How does a small protein grip a surface where oily side chains lie beside charged groups and exposed backbone? Covering the oily parts is favorable, but each polar group stripped of water needs a new partner. Our target, a polymerase nucleotidyl transferase domain-containing protein from Micrococcales, poses this problem to a 63-residue minibinder.

Target sequence: MPRLAKLRANRARIHTIASGHGASNVRFFGSVARGDDGPGSDVDLLVDLDVHTRGLLPLAAMSDELSVLLDERVDVVASGALAREVLTSALSEAVPL

Starting binder: MIEIPFQLLGRIFEFPSDDEDELIEKVKERFKKEKENGEFPKLFSEDILDIAIEDVKKEFKKR

All structures and changes in binding described here are computed, and none is measured. Each design makes its replacements in the best design so far.

## Design 1: D47L

What happens if leucine replaces an aspartate in the binder's second helix?

Prediction: D47L comes out behind the starting design. Asp47 hydrogen bonds to the target's His52, which a leucine side chain cannot do. Losing that bond may contribute, but the variant has no reliably modelled position on the target.

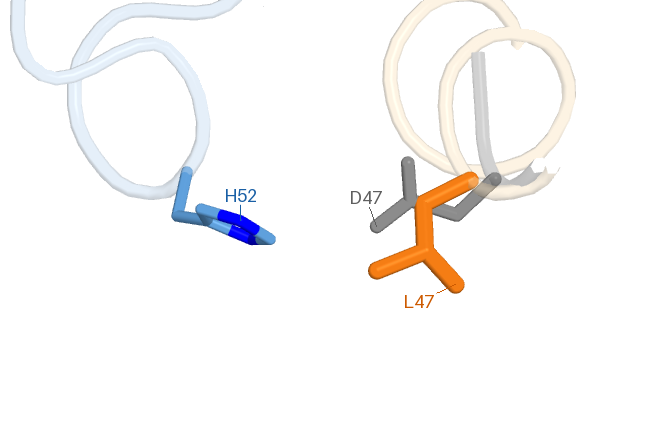
D47L beside target His52, with the old side chain gray, the new one orange and target residues blue. Throughout, dashed lines are the polar contacts of just the one model drawn; the text follows the consensus of the predictions, so the two can differ.

## Design 2: L8Y, L43I, D47V, I51K

What if the first strand, a loop and the second helix change together?

Prediction: The set underperforms in silico and is dropped. Originally, Leu8 has no steady contact, Leu43 bonds through its backbone to target Ala83, and Asp47 bonds to target His52. Ile51 rests against target Val51, His52, Gly55 and Leu56, where lysine's charge could be costly to bury. The new arrangement is uncertain, so no single replacement takes the blame.

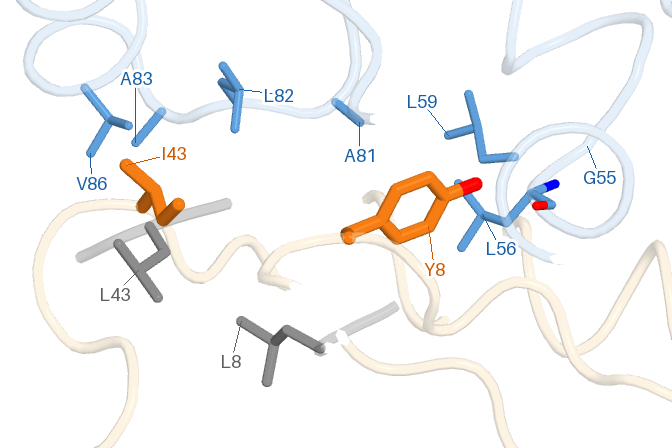
L43I and L8Y laid onto the earlier pose, near target Leu56, Leu59, Ala83 and Val86.

## Design 3: P5K, L9G, P41D, L43F

How does the binder respond to exchanging two prolines and two loop leucines?

Prediction: This is a predicted gain, and all four replacements carry forward. On the first strand, Lys5 reaches target Ala60 and forms a salt bridge with Asp64, where proline had no steady contact. Phe43 keeps the backbone bond to target Ala83 and adds packing against Val86. Gly9 and Asp41 only graze the target.

The binder also shifts: Phe6 takes over from Phe13 on target Leu57, Gln7 meets target Ala60, and the Gly10 backbone bonds to target Asp75. The benefit may lie in this broader engagement of the strand.

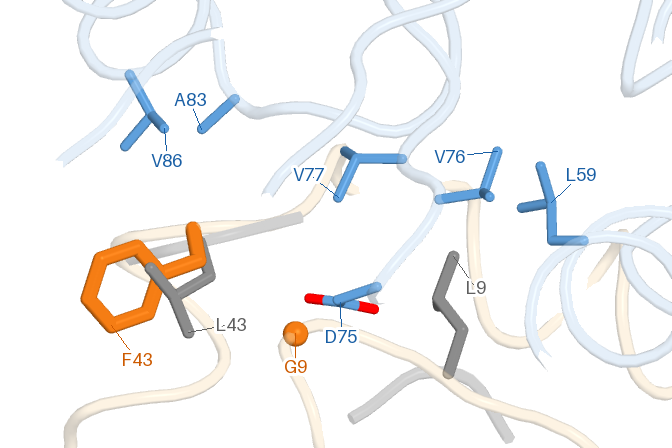
L43F and L9G with target Asp75, Ala83 and Val86.

## Design 4: K5I, F43W

What comes of trading the strand's lysine for isoleucine while enlarging the loop's ring?

Prediction: The pair comes out about level and is not kept. Ile5 loses the salt bridge to target Asp64, while Trp43 repeats phenylalanine's contacts with target Ala83 and Val86. The bridge may be dispensable, or offset by changes such as Asp47's new packing against target His52.

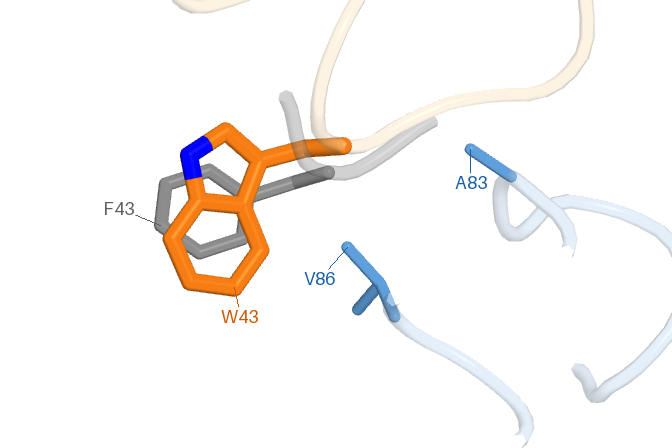
F43W beside target Ala83 and Val86.

## Design 5: F44K, K58R

Suppose a loop phenylalanine becomes lysine and a helix lysine becomes arginine: which way does binding move?

Prediction: The pair is predicted to strengthen binding and is kept. Like phenylalanine, Lys44 lies against target Leu82, but it also hydrogen bonds to the backbone of Gly80 and pairs backbone to backbone with Ala81. Lysine's hydrocarbon stem and polar tip plausibly suit this mixed surface.

Nearby, Lys42 takes over target Ala83 and Val86, and Phe43 moves onto target Leu82. Arg58 loses lysine's bond to the backbone of target Thr53, so the loop seems the likelier source of the gain, though neither replacement is isolated.

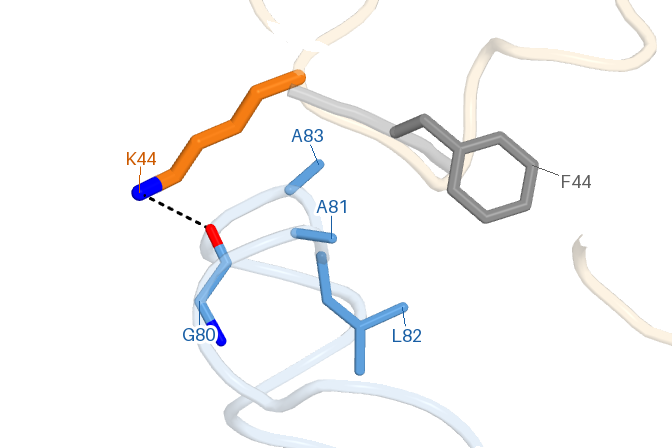
F44K with the old binder laid onto the new pose, beside target Gly80 through Ala83.

## Design 6: I4A

What does trimming a strand isoleucine to alanine do?

Prediction: I4A causes a large predicted loss and is discarded. Ile4 sits against target Leu57, and with alanine no dependable complex emerges. A lone methyl group probably cannot cover that leucine, and it may also support the binder's fold less well.

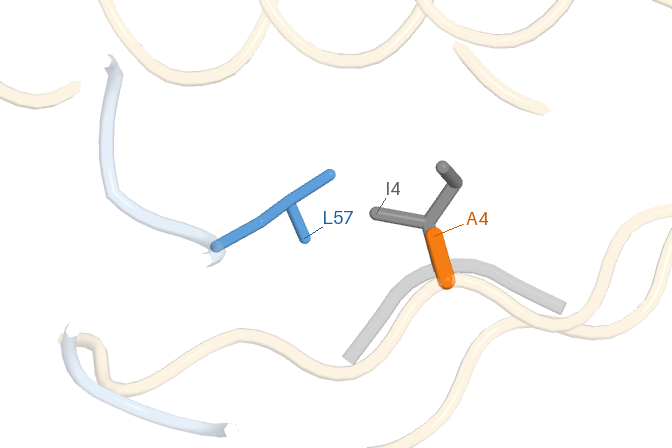
I4A beside target Leu57.

## Design 7: F43I

How does a branched side chain compare with the loop's aromatic ring?

Prediction: F43I comes out behind, so phenylalanine stays. Phe43 presses against target Leu82, whereas isoleucine only brushes that region. Gln7 also loses its bond to the backbone of target Val74, and Leu8 leaves target Leu56, suggesting that the ring helps seat the strand too.

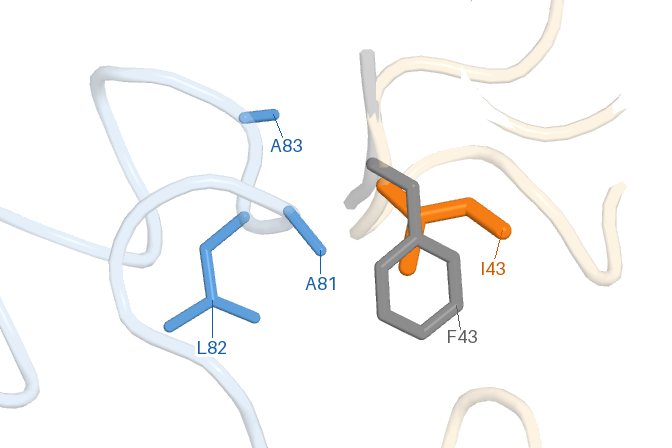
F43I with target Ala81, Leu82 and Ala83.

## Design 8: R58M

Does removing a positive charge late in the second helix matter?

Prediction: R58M leaves predicted binding about unchanged, and arginine remains. Arg58 merely skims target Thr53, Arg54 and Gly55, and methionine makes no lasting contact, so there seems little to lose.

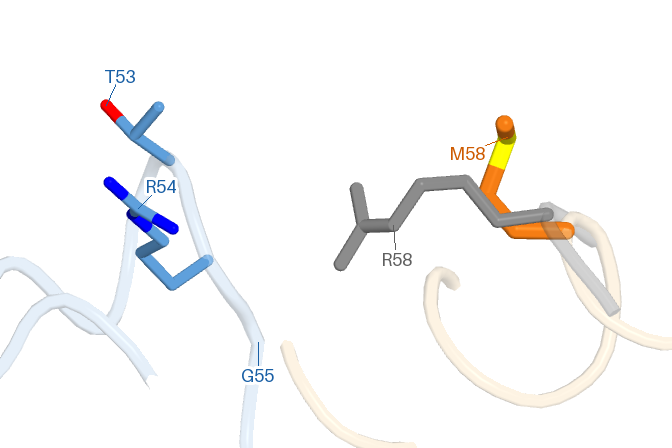
R58M near target Thr53, Arg54 and Gly55.

## Design 9: K42Y, F43Y, I51V, E59D

What about two tyrosines in the loop and two shorter side chains in the helix?

Prediction: The set falls far behind the best design so far and is dropped. Lys42 and Phe43 ordinarily hold target Leu82, Ala83 and Val86, while Ile51 and Glu59 reach target Leu56 and Leu57, respectively. Crowding in the loop or thinner packing along the helix could be responsible, but without a trustworthy structure we cannot tell.

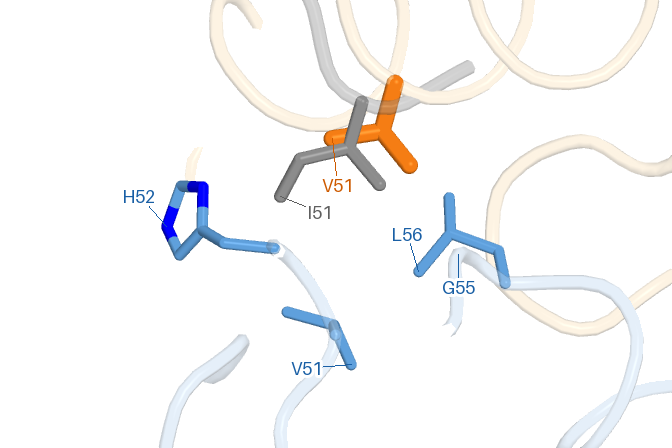
I51V among target Val51, His52, Gly55 and Leu56.

## Design 10: K44A, A52L

What if the loop loses bulk while the helix gains it?

Prediction: The pair is predicted to weaken binding greatly and is set aside. Alanine lacks the reach Lys44 uses at target Gly80 and Leu82. Ala52 lies at the fringe of target Leu56, where leucine might not fit. Both explanations are inferences, since the variant cannot be placed reliably.

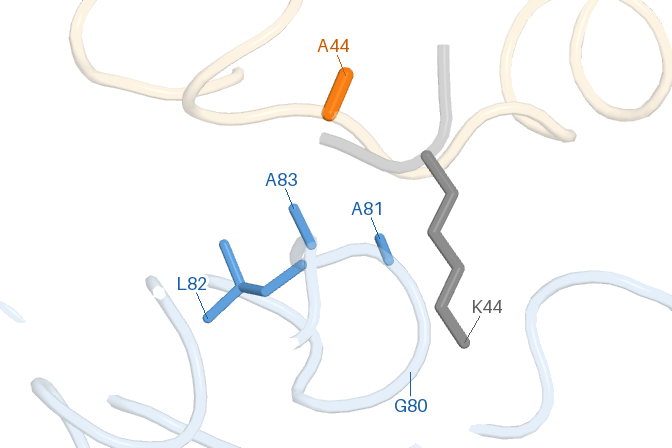
K44A laid onto the earlier pose, beside target Gly80 through Ala83.

## Design 11: G9S, F43A

How do serine for glycine and alanine for phenylalanine fare in the loops?

Prediction: They underperform in silico, and neither is kept. Ser9 loses glycine's faint contact with target Asp75, and Ala43 scarcely reaches target Leu82. Asp47 stops packing against target His52. The same Gln7 and Leu8 contacts vanish as with F43I, which points toward the missing ring without clearing serine.

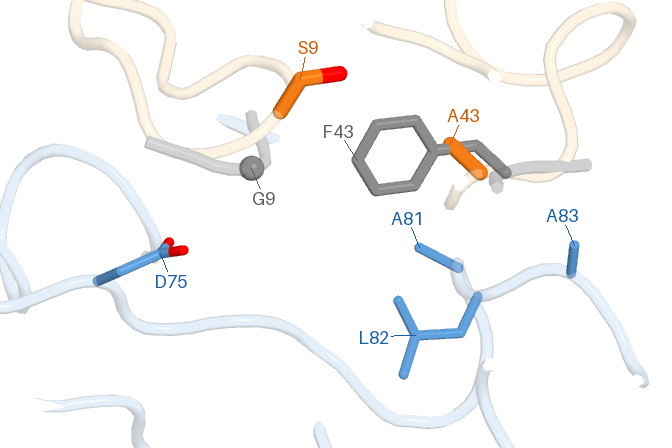
F43A and G9S with target Asp75, Ala81, Leu82 and Ala83.

## Design 12: F6W

What does a larger aromatic ring do on the first strand?

Prediction: F6W comes out ahead and joins the best design so far. Both rings lie against target Leu56 and Leu57, so the contacts alone do not explain the gain. Tryptophan's broader face may cover those leucines more completely.

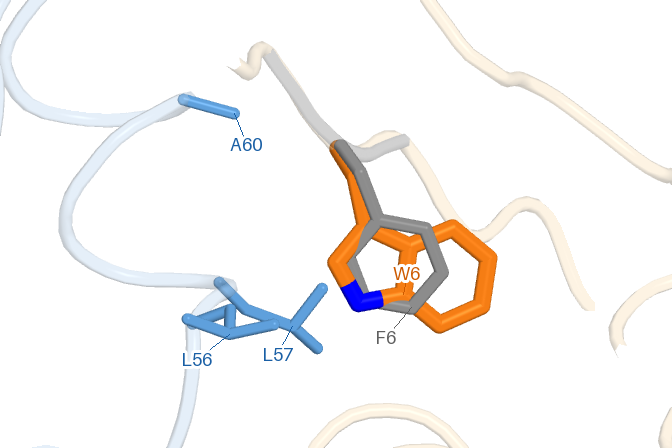
F6W with target Leu56, Leu57 and Ala60.

## Design 13: D47L, I51L

What follows from placing leucines on neighboring turns of the second helix?

Prediction: The pair outperforms in silico and carries forward. Asp47 by now packs against target His52 without its original hydrogen bond, and Leu47 does likewise without a charge. Leu51 keeps target Val51 and Leu56 but gives up His52 and Gly55, while binder Asp55 gains packing against target Leu56.

Recall that D47L alone loses in the starting design. Leucine may be acceptable now because there is no bond to sacrifice, or I51L may supply the benefit.

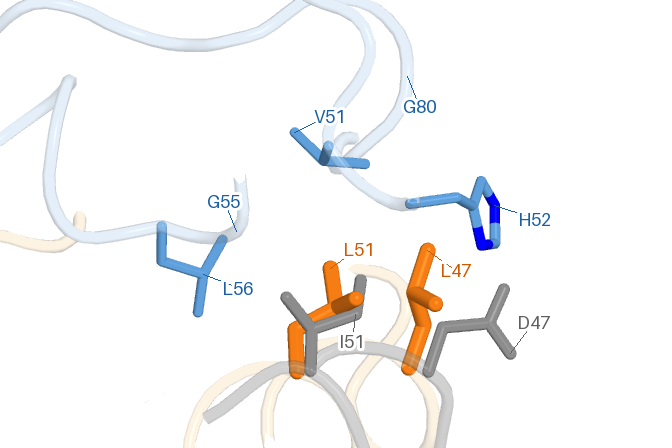
I51L and D47L with target Val51, His52 and Leu56.

## Design 14: Q7N, I48V

Does it matter if two side chains each lose a carbon but keep their chemistry?

Prediction: The result is a predicted loss, and both originals stay. Asn7 still meets target Ala60 but lacks glutamine's hydrogen bonds to Asp75 and the Val74 backbone. Binder Gly10 loses its bond to target Asp75 too. Val48 only grazes target Leu56, where isoleucine packs, so reach plausibly matters at either position.

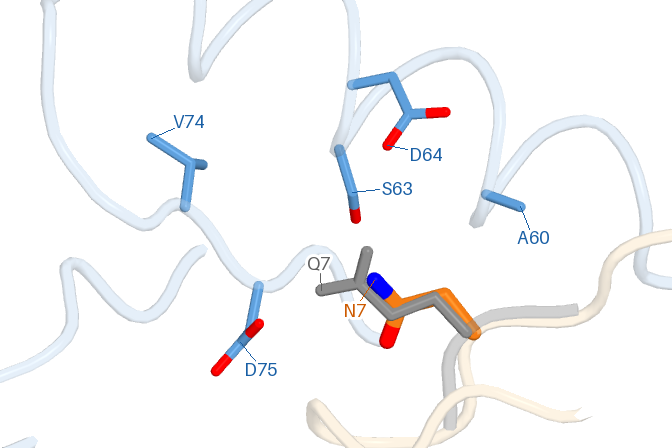
Q7N with target Ala60, Val74 and Asp75.

## Design 15: I4V, K61A

What about valine on the strand, with alanine near the binder's end?

Prediction: The pair roughly ties in silico and is not adopted. Val4 preserves the contact with target Leu57, and position 61 has no steady contact either way. Unlike alanine, valine apparently gives position 4 enough bulk.

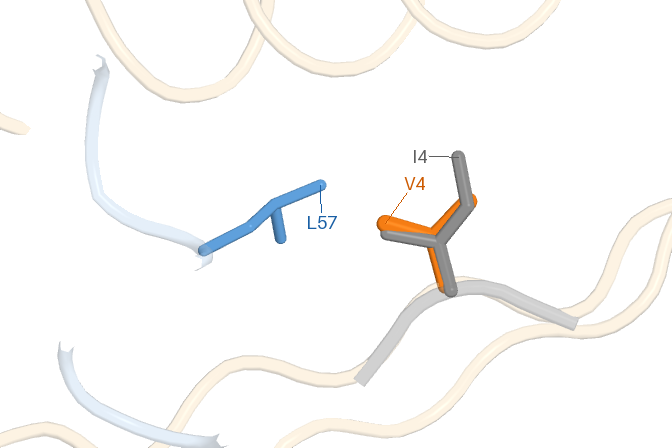
I4V beside target Leu57.

## Design 16: K44F, L47E

What happens when phenylalanine returns to the loop and an acid to the helix?

Prediction: The design comes out far behind and is dropped. Phe44 retains target Leu82 but loses lysine's bonds to Gly80 and Ala81. The binder's loop reverts to its starting backbone pairing, and Lys42 releases target Ala83 and Val86. Glu47 trades leucine's packing for a hydrogen bond to target His52. The slipped loop is a plausible cause, though glutamate may contribute.

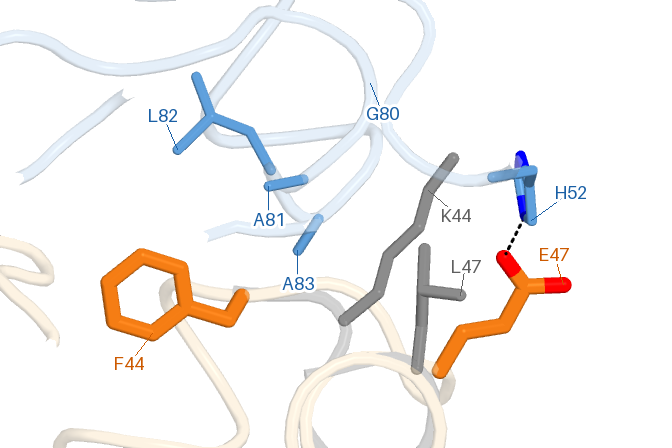
K44F and L47E with target His52 and Gly80 through Ala83.

## Design 17: Q7E, D41E, K44E, E59A

How does the binder fare with three new glutamates and one removed?

Prediction: This is a large predicted loss, and nothing is kept. Glu7 loses glutamine's hydrogen bonds and brings a negative charge near target Asp64. Glu44 gives up target Gly80 and Leu82, Ala59 leaves target Leu57, and position 41 stays peripheral. Repulsion and lost contacts together probably outweigh a new salt bridge from Lys42 to target Asp75.

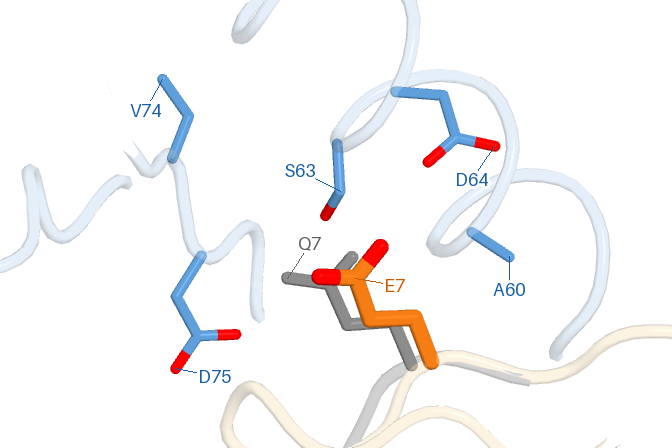
Q7E with target Ala60, Asp64, Val74 and Asp75.

## What does this target want?

The overall best is design 13, predicted to bind far better than the start, with a confidently modelled interface. It carries P5K, F6W, L9G, P41D, L43F, F44K, D47L, I51L and K58R.

Final binder: MIEIKWQLGGRIFEFPSDDEDELIEKVKERFKKEKENGEFDKFKSELILDLAIEDVKREFKKR

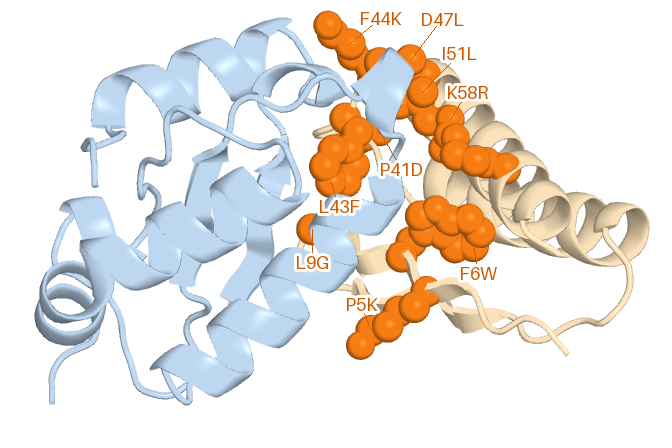
The final complex, with the target pale blue, the binder pale orange and side chains that differ from the start as orange spheres.

The predictions favor hydrophobic cover for the target's Leu56 and Leu57: isoleucine or valine at binder position 4, tryptophan at 6, and isoleucine at 48. Leucines at 47 and 51, favored as a pair, extend that cover to target His52 and Val51. Binder Asp55 hydrogen bonds to the backbone of target Leu56 and Leu57, and binder Glu59 rests against the latter.

Around this patch, they favor polar side chains with reach: Gln7 for target Val74 and Asp75, and Lys44 for target Gly80, with aromatic Phe43 against target Leu82 and the Lys42 backbone paired with target Ala83. Charges at binder positions 5, 58 and 61 appear less important.

They disfavor alanine at 4 and loss of the ring at 43. On the less direct evidence of combined replacements, they also favor keeping lysine at 44, not shortening 7, 48 or 51, and keeping negative charge away from the target's Asp64.